# Mutating a minibinder against a LytTr domain protein

The target is the LytTr DNA-binding domain-containing protein from Ignavigranum ruoffiae.

Target sequence: MKLIYHESTQIPLEEIHIHAHPANQDLAQSLTLNKQIKQLTLVNPVNNRQYLCPLHLIESFEANGHYCEVQLLDDRRLIFPQRLKQLTGLLDHRFCQINQSQWIQWQAIESFTVEKHARLQLISTSQRKYMVSRHYAKFIKERVYGQ

Starting binder sequence: QTPDEARIEREARKFSLPAQIGSMVIAEDVANIFRAQGATVGIRAEAEPPTVERNPDGSRFLVALVTRILTIREGGRERILPLLFRYEYPLDPQ

Backbone model:
């Protein structure tokens, strides 16, 4: 058995095409239906209201002592009212660490540019800039290109 | 090498990262399905240089191919599950 994934702008935006032999239906369904939407309770610092935020809407987060600042893909900036360790314990493989205090969603990474003296600047899909320490840049390359 | 070929090589290098990241995330999702069943799963990556293809209207696009190979071990048995990824990136804007 092999799995084939094809991504193209020629596929209509409102369509997802999944093709499988009936004998493989259980695996095909697990790939499409078994993915639970994980959510975090975040706080809007302007009005103190709570917001249930799916993980896939989060671009990045940053530790700030006893709480974390959370950057959404749609420009909103919210608060996770606990320490980074509690937040990272709720994450999955879709997030990676880029420096001592910041994590980013893998698929929010668009590119890297070289900074002076071995630092990297990460450009997000929303065009935000992040500093990647040399230590974590090495781990990102190994994770993405090799195992 | 022509100026057009040099441009295509630069574009290919620019777009290889999204393909590598996307395929890595999906491969981990697939591996986690088997790990939830009690399997141990290793993942290996192989990538090919991007190629240029054409749409029926003559516009060009890059094709990035990534293979990620799962080695699934459960109950003393081992099997191989290749994951084949094809990513298409436009070269000619409409």

All structures and effects on binding described here come from computational prediction, not from experiment.

## Q20F+V25H+A45R

Each mutant is compared with the template, the best design so far, which is initially the starting binder. On the binder's first helix, Q20 rests against target V144 and Y145, and V25 against W106. Binder A45, on the first strand, only grazes Y145.

Q20F+V25H+A45R is predicted to weaken binding to the target. The binder shifts: F20 meets target W106, R143 and V144, H25 hydrogen-bonds to Q107, and R45 to the backbone of R143. Meanwhile, binder I21 and M24 lose some packing. That loss may outweigh the new bonds, though no single mutation can be blamed.

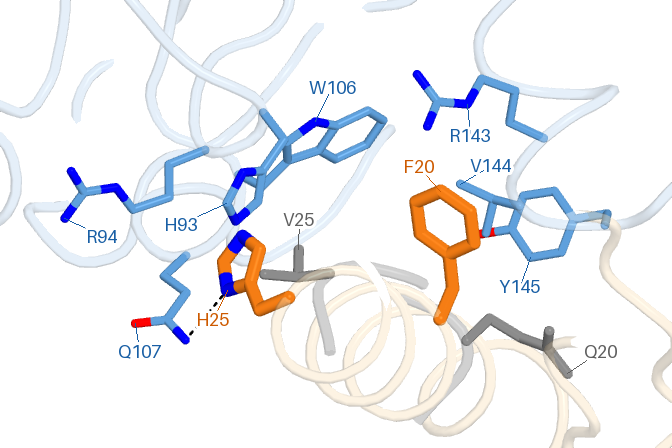
V25H and Q20F near target H93, R94, W106, Q107 and R143 to Y145, with old side chains in gray, new ones in orange and target residues in blue. Dashes in these pictures mark polar contacts in a single prediction; the text follows the consensus of the predictions, so the two can differ.

## L83Y

Binder L83 lies on the fourth strand, which pairs with the target's N-terminal strand, and touches target L3.

What L83Y does, basically, is leave predicted binding as it was. The tyrosine extends to target I4 and Y5, so there is room for a ring, but the added contact brings no clear benefit.

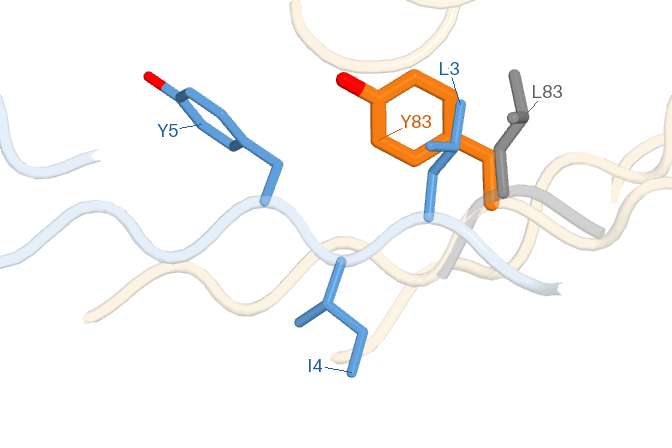
L83Y beside target L3, I4 and Y5.

## L17Y

Binder L17, on the first helix, sits against target S111 and F112.

With L17Y, the binder is predicted to hold the target more loosely. The tyrosine keeps both neighbors and adds target Y145, so the contacts do not explain the loss. A bulky ring may simply fit less comfortably than leucine.

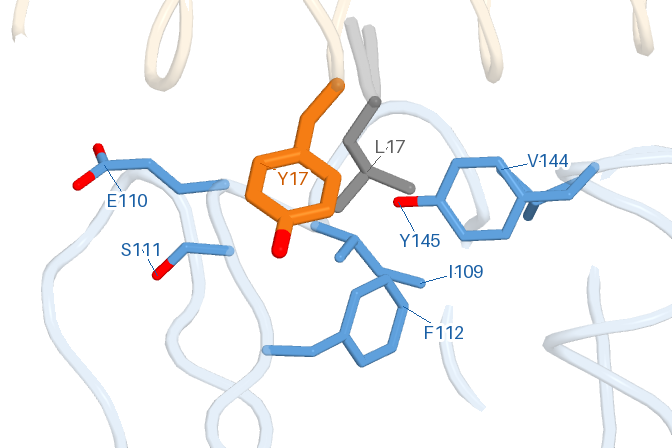
L17Y among target S111, F112 and Y145.

## M24Y+V25G+I33M

All three positions are on the binder's first helix. M24 touches target W106 and R143, V25 touches W106, and I33 lies against S30 and L31.

The predicted affinity of M24Y+V25G+I33M trails far behind the template's, and no reliable binding arrangement emerges. Glycine removes a packing side chain and tends to destabilize helices, while tyrosine may crowd W106. Either could contribute.

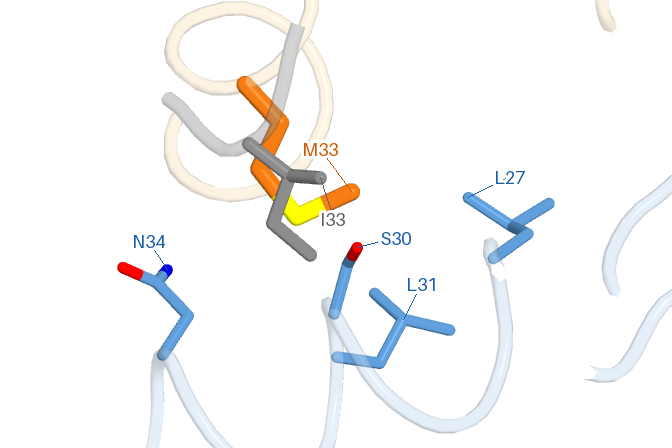
I33M near target L27, S30, L31 and N34.

## N55Q

Binder N55, on the second strand, just brushes target Q10.

N55Q is predicted to leave binding essentially unchanged. The longer amide finds no lasting partner, although binder F61 now touches Q10. The position appears peripheral.

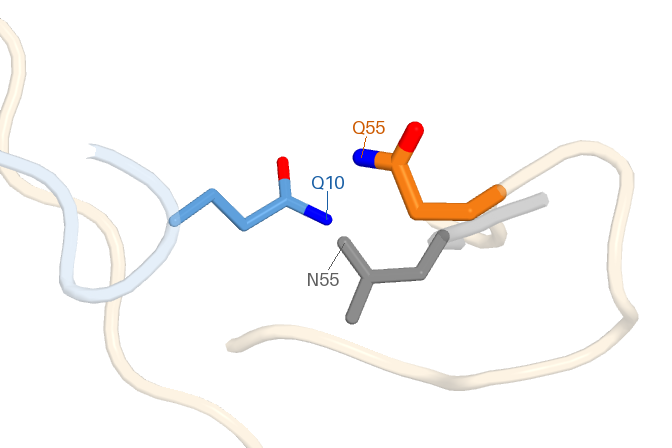
N55Q near target Q10.

## I33M

This mutation, now made alone, replaces the binder isoleucine that contacts target S30 and L31.

In effect, I33M keeps computed binding where it was. Methionine covers the same residues, suggesting that either hydrophobic shape will do. The earlier triple mutant therefore probably suffered from M24Y, V25G or the combination.

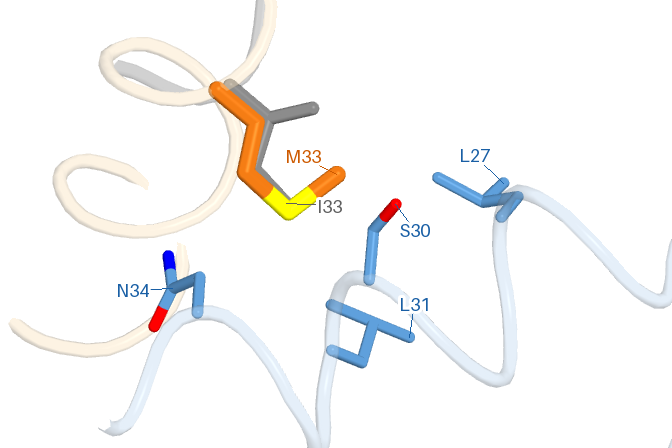
I33M against target S30 and L31.

## E28R

Binder E28, on the first helix, leans on target H93 and forms a salt bridge with R143.

With E28R, the binder is predicted to bind far more loosely, and it cannot be placed on the target with confidence. The likely reason is electrostatic: attraction to target R143 becomes repulsion between arginines.

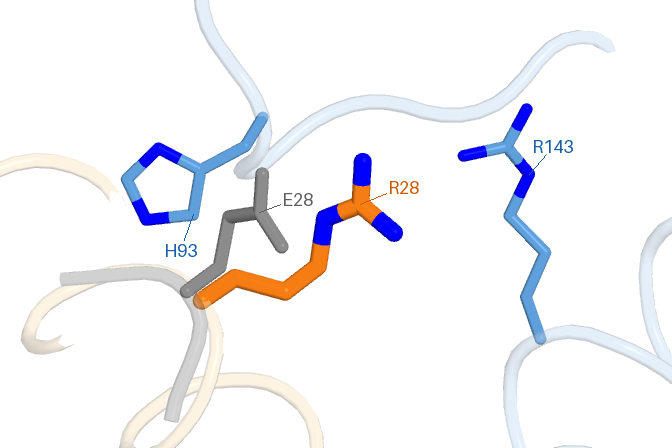
E28R near target H93 and R143.

## V25I

Binder V25 contacts target W106, and isoleucine is a similar branched hydrocarbon with an extra carbon.

The predicted affinity conferred by V25I exceeds that of the template. I25 reaches target R94 and Q107 and makes a backbone hydrogen bond with H93, although binder I21 loses touch with V144. The longer side chain probably fills this site better while staying nonpolar. This mutant becomes the template.

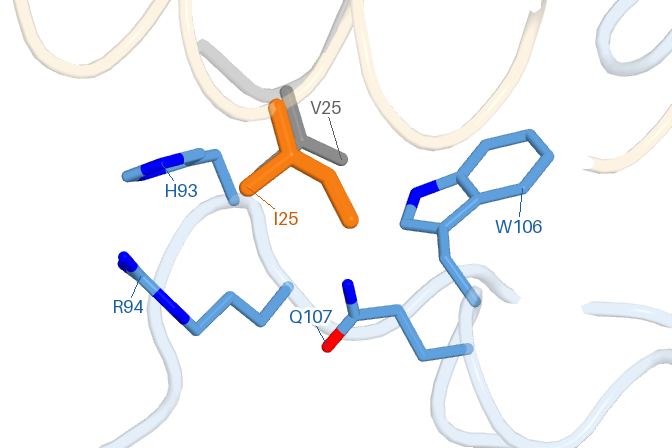
V25I among target H93, R94, W106 and Q107.

## I25H

The binder's new I25 nestles against target R94 and Q107, with its backbone bond to H93.

I25H is predicted to weaken binding severely, leaving no dependable model of the complex. A flat, polar ring seems a poor substitute for an aliphatic chain here. That agrees with the first mutant, which also carried H25.

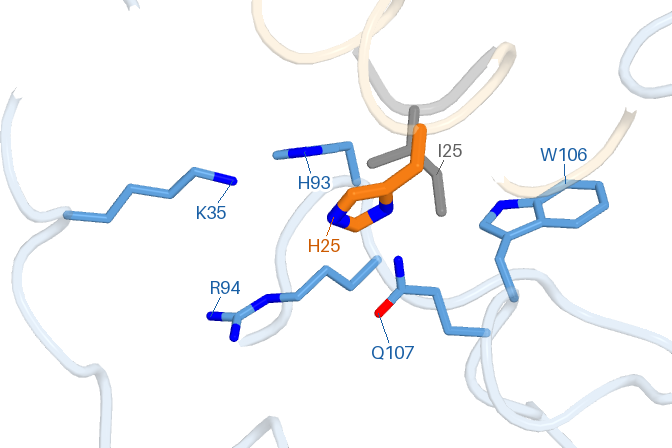
I25H near target K35, H93, R94, W106 and Q107.

## P18K+E74K+P90D

Binder P18, on the first helix, and E74, on the third strand, have no persistent target contact. P90, on the fourth strand, skims target T9.

What P18K+E74K+P90D does is boost predicted binding. D90 hydrogen-bonds to target T9, and binder K14 gains a salt bridge with target E110. Neither new lysine steadily touches the target, but removing a helical proline may help position K14. The credit belongs to the set, and all three mutations join V25I in the template.

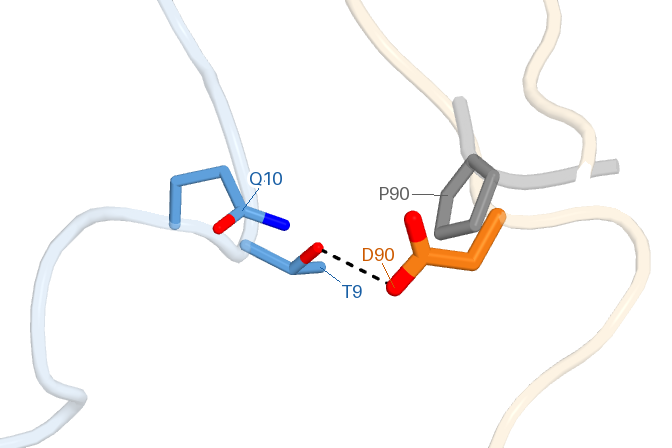
P90D beside target T9 and Q10.

## D29I+L83D+D90N

Binder D29, on the first helix, forms salt bridges with target K35 and R94 and a hydrogen bond with H93. On the fourth strand, L83 touches target L3, and D90 bonds to T9.

Carrying D29I+L83D+D90N, the binder is expected to bind much more loosely, with no trustworthy placement on the target. Isoleucine cannot pair with the basic residues, and aspartate puts a charge beside hydrophobic L3. Both are plausible causes, and the share of D90N is unknown.

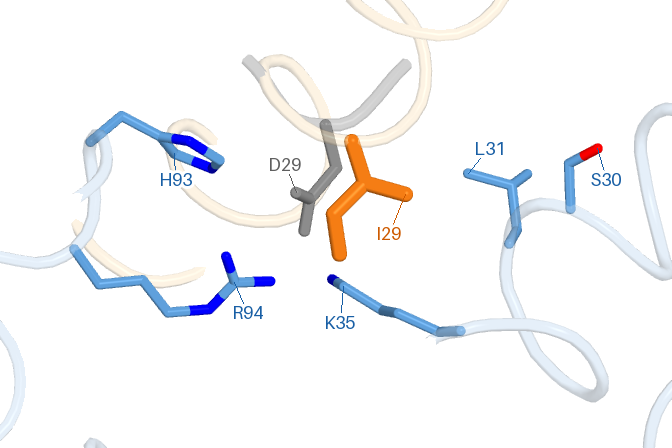
D29I, laid onto the template's pose, near target K35, H93 and R94.

## L17I+L81V+L83F

Binder L17 contacts target S111 and F112. On the fourth strand, L81 lies against target M1 and K2, and L83 against L3.

The computed affinity of L17I+L81V+L83F roughly equals the template's. I17 meets target F112 and V144, V81 meets M1 and L3, and F83 spans L3 to Y5. Elsewhere some contacts disappear, including the bond from binder R68 to the backbone of target V144. These hydrophobic swaps seem tolerated, although gains and losses could be cancelling.

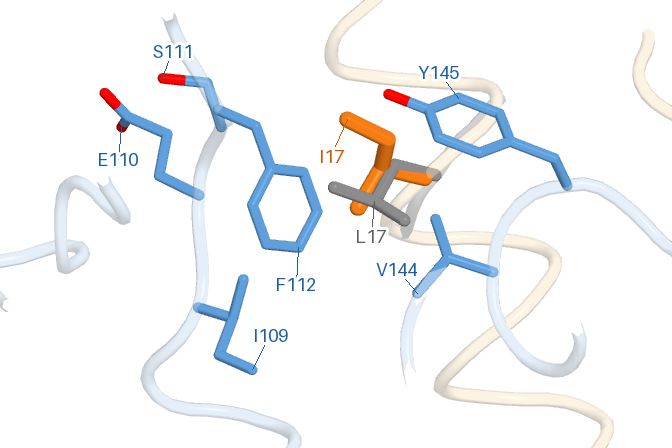
L17I near target S111, F112 and V144.

## M24V

Binder M24 reaches from the first helix to target W106 and R143.

M24V is predicted to weaken binding. Valine retains R143 but loses W106, and binder I21 comes away from target Q107. A new bond from binder R68 to the backbone of R143 does not compensate. Methionine's reach to the tryptophan probably matters.

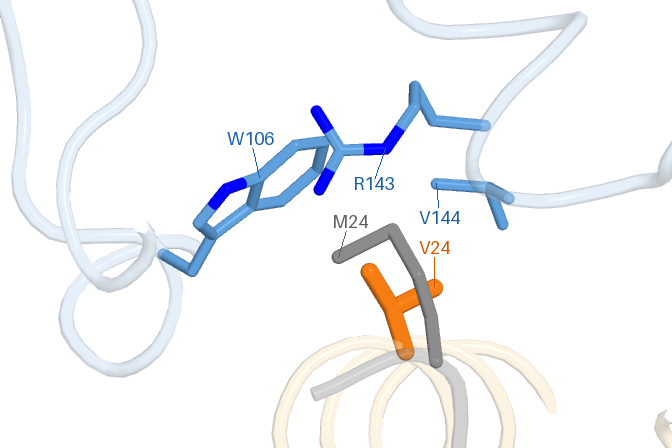
M24V near target W106, R143 and V144.

## F85M

Binder F85, on the fourth strand, lies against target Y5.

Basically, F85M leaves modelled binding as it was. Methionine still contacts Y5, so an aromatic ring appears unnecessary. Binder I25 and V30 lose some contacts and R68 gains one, with no clear net effect.

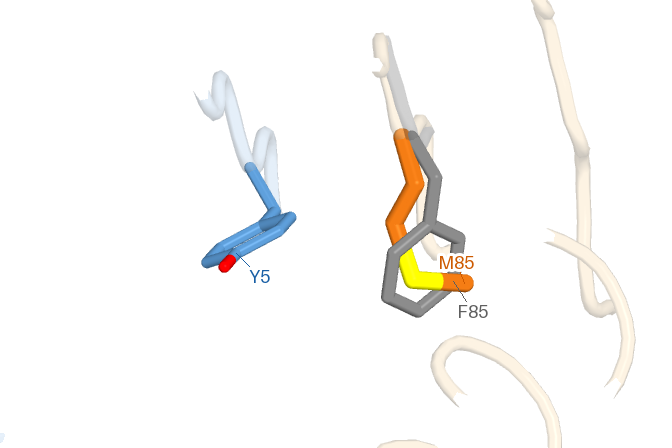
F85M beside target Y5.

## E88K

Binder E88, on the fourth strand, hydrogen-bonds to target H6 and S8 and pairs with E7 backbone to backbone.

With E88K, the binder is predicted to bind about as tightly as the template. Yet lysine only brushes target E7, and the salt bridge from binder D29 to target K35 also disappears. The bonds at 88 may be worth little because water can replace them.

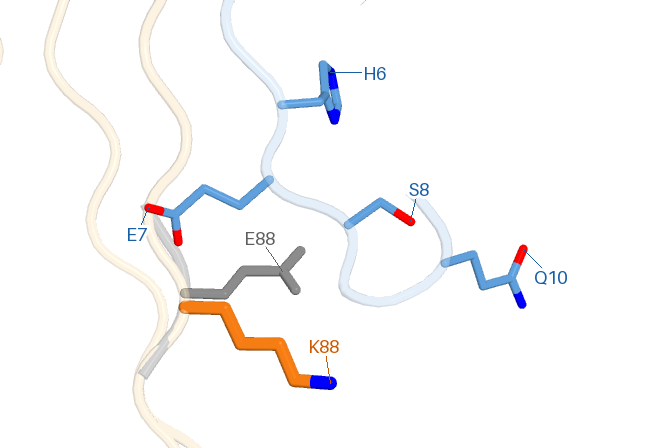
E88K near target H6, E7, S8 and Q10.

## I25N+D29E+I33T

Along the binder's first helix, I25 contacts target H93, R94, W106 and Q107. D29 bonds to K35, R94 and H93, while I33 covers L27, S30 and L31.

The predicted affinity conferred by I25N+D29E+I33T trails that of the template. N25 and T33 make only glancing contact. E29 keeps the salt bridge to target K35 but loses its bonds to R94 and H93. Reduced hydrophobic packing and a misplaced carboxylate could each contribute.

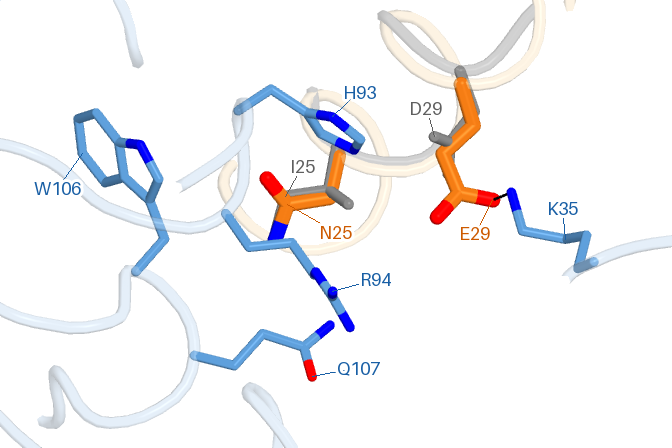
I25N and D29E among target K35, H93, R94, W106 and Q107.

## L17F+E28Q+F85Y

In this template, binder L17 touches target S111 and F112, E28 touches H93, and F85 touches Y5.

L17F+E28Q+F85Y is predicted to weaken binding greatly. F17 spreads over target I109, E110, F112 and V144, while Q28 and Y85 keep their neighbors. Binder K14 loses its packing with target E110, I21 loses I109, and D29 loses its salt bridge to K35. The ring at 17 may displace nearby side chains, and the lost charge at 28 may also matter, but neither effect is isolated.

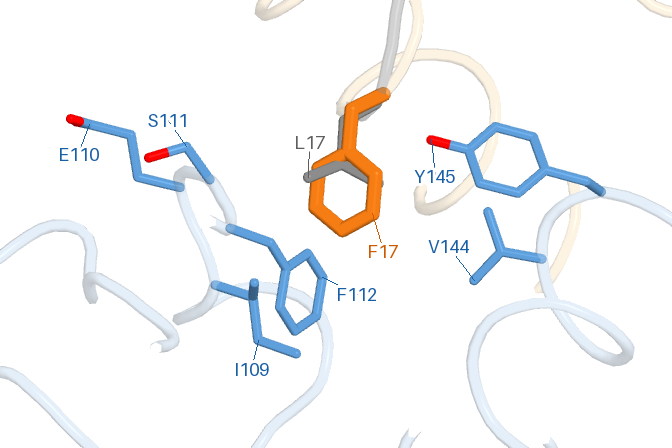
L17F among target I109, E110, F112 and V144.

## P82K

Binder P82, on the fourth strand, rests on target K2 and shares a backbone hydrogen bond with L3.

What P82K does, essentially, is leave predicted binding unchanged. Lysine makes no lasting target contact, and binder D29, V30 and I33 lose contacts too. The contacts do not explain this tolerance, though the rest of the strand may be enough to hold the pairing.

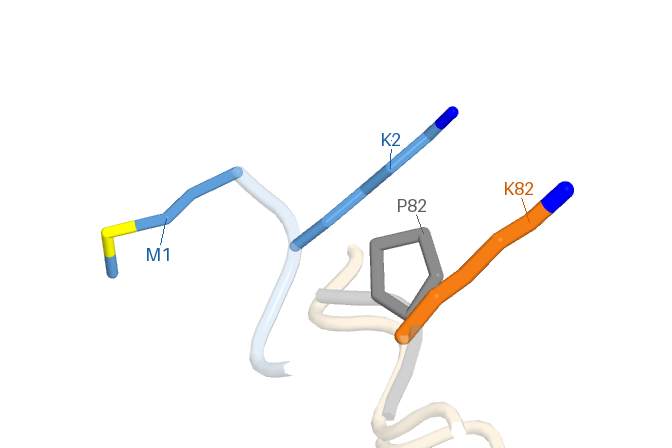
P82K near target M1 and K2.

## The final design

The best design carries P18K+V25I+E74K+P90D. Its interface is modelled with confidence, and it is predicted to bind far better than the starting binder.

Final binder sequence: QTPDEARIEREARKFSLKAQIGSMIIAEDVANIFRAQGATVGIRAEAEPPTVERNPDGSRFLVALVTRILTIRKGGRERILPLLFRYEYDLDPQ

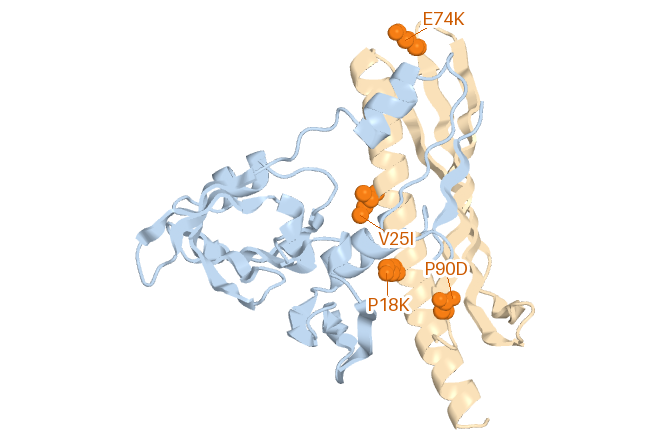
The final complex, with the target in pale blue, the binder in pale orange and the side chains that differ from the start as orange spheres.

## What the predictions favor

The target is held by the binder's first helix and fourth strand, and the helix is the more sensitive to mutation. The predictions favor aliphatic side chains of suitable length there: leucine or perhaps isoleucine at 17 against target F112, methionine at 24 reaching W106, and isoleucine at 25 among R94, W106 and Q107. Binder I21, never mutated, packs alongside them. At 33, either isoleucine or methionine suits target S30 and L31.

Acidic residues are favored at binder 28 and 29, facing target K35, H93, R94 and R143. The evidence is clearest against a positive charge at 28, since 29 changes only in combinations.

The fourth strand pairs its backbone with target L3, Y5 and E7. It accepts varied hydrophobic side chains at 81, 83 and 85, and lysine at 82 or 88, without a predicted gain. D90, bonded to target T9, is favored as a set with K18 and K74.

The predictions argue against aromatic rings at binder 17, valine at 24, histidine at 25 and arginine at 28. On the weaker evidence of combined mutations, they also discourage tyrosine at 24, glycine or asparagine at 25, threonine at 33, aspartate at 83 and replacing D29.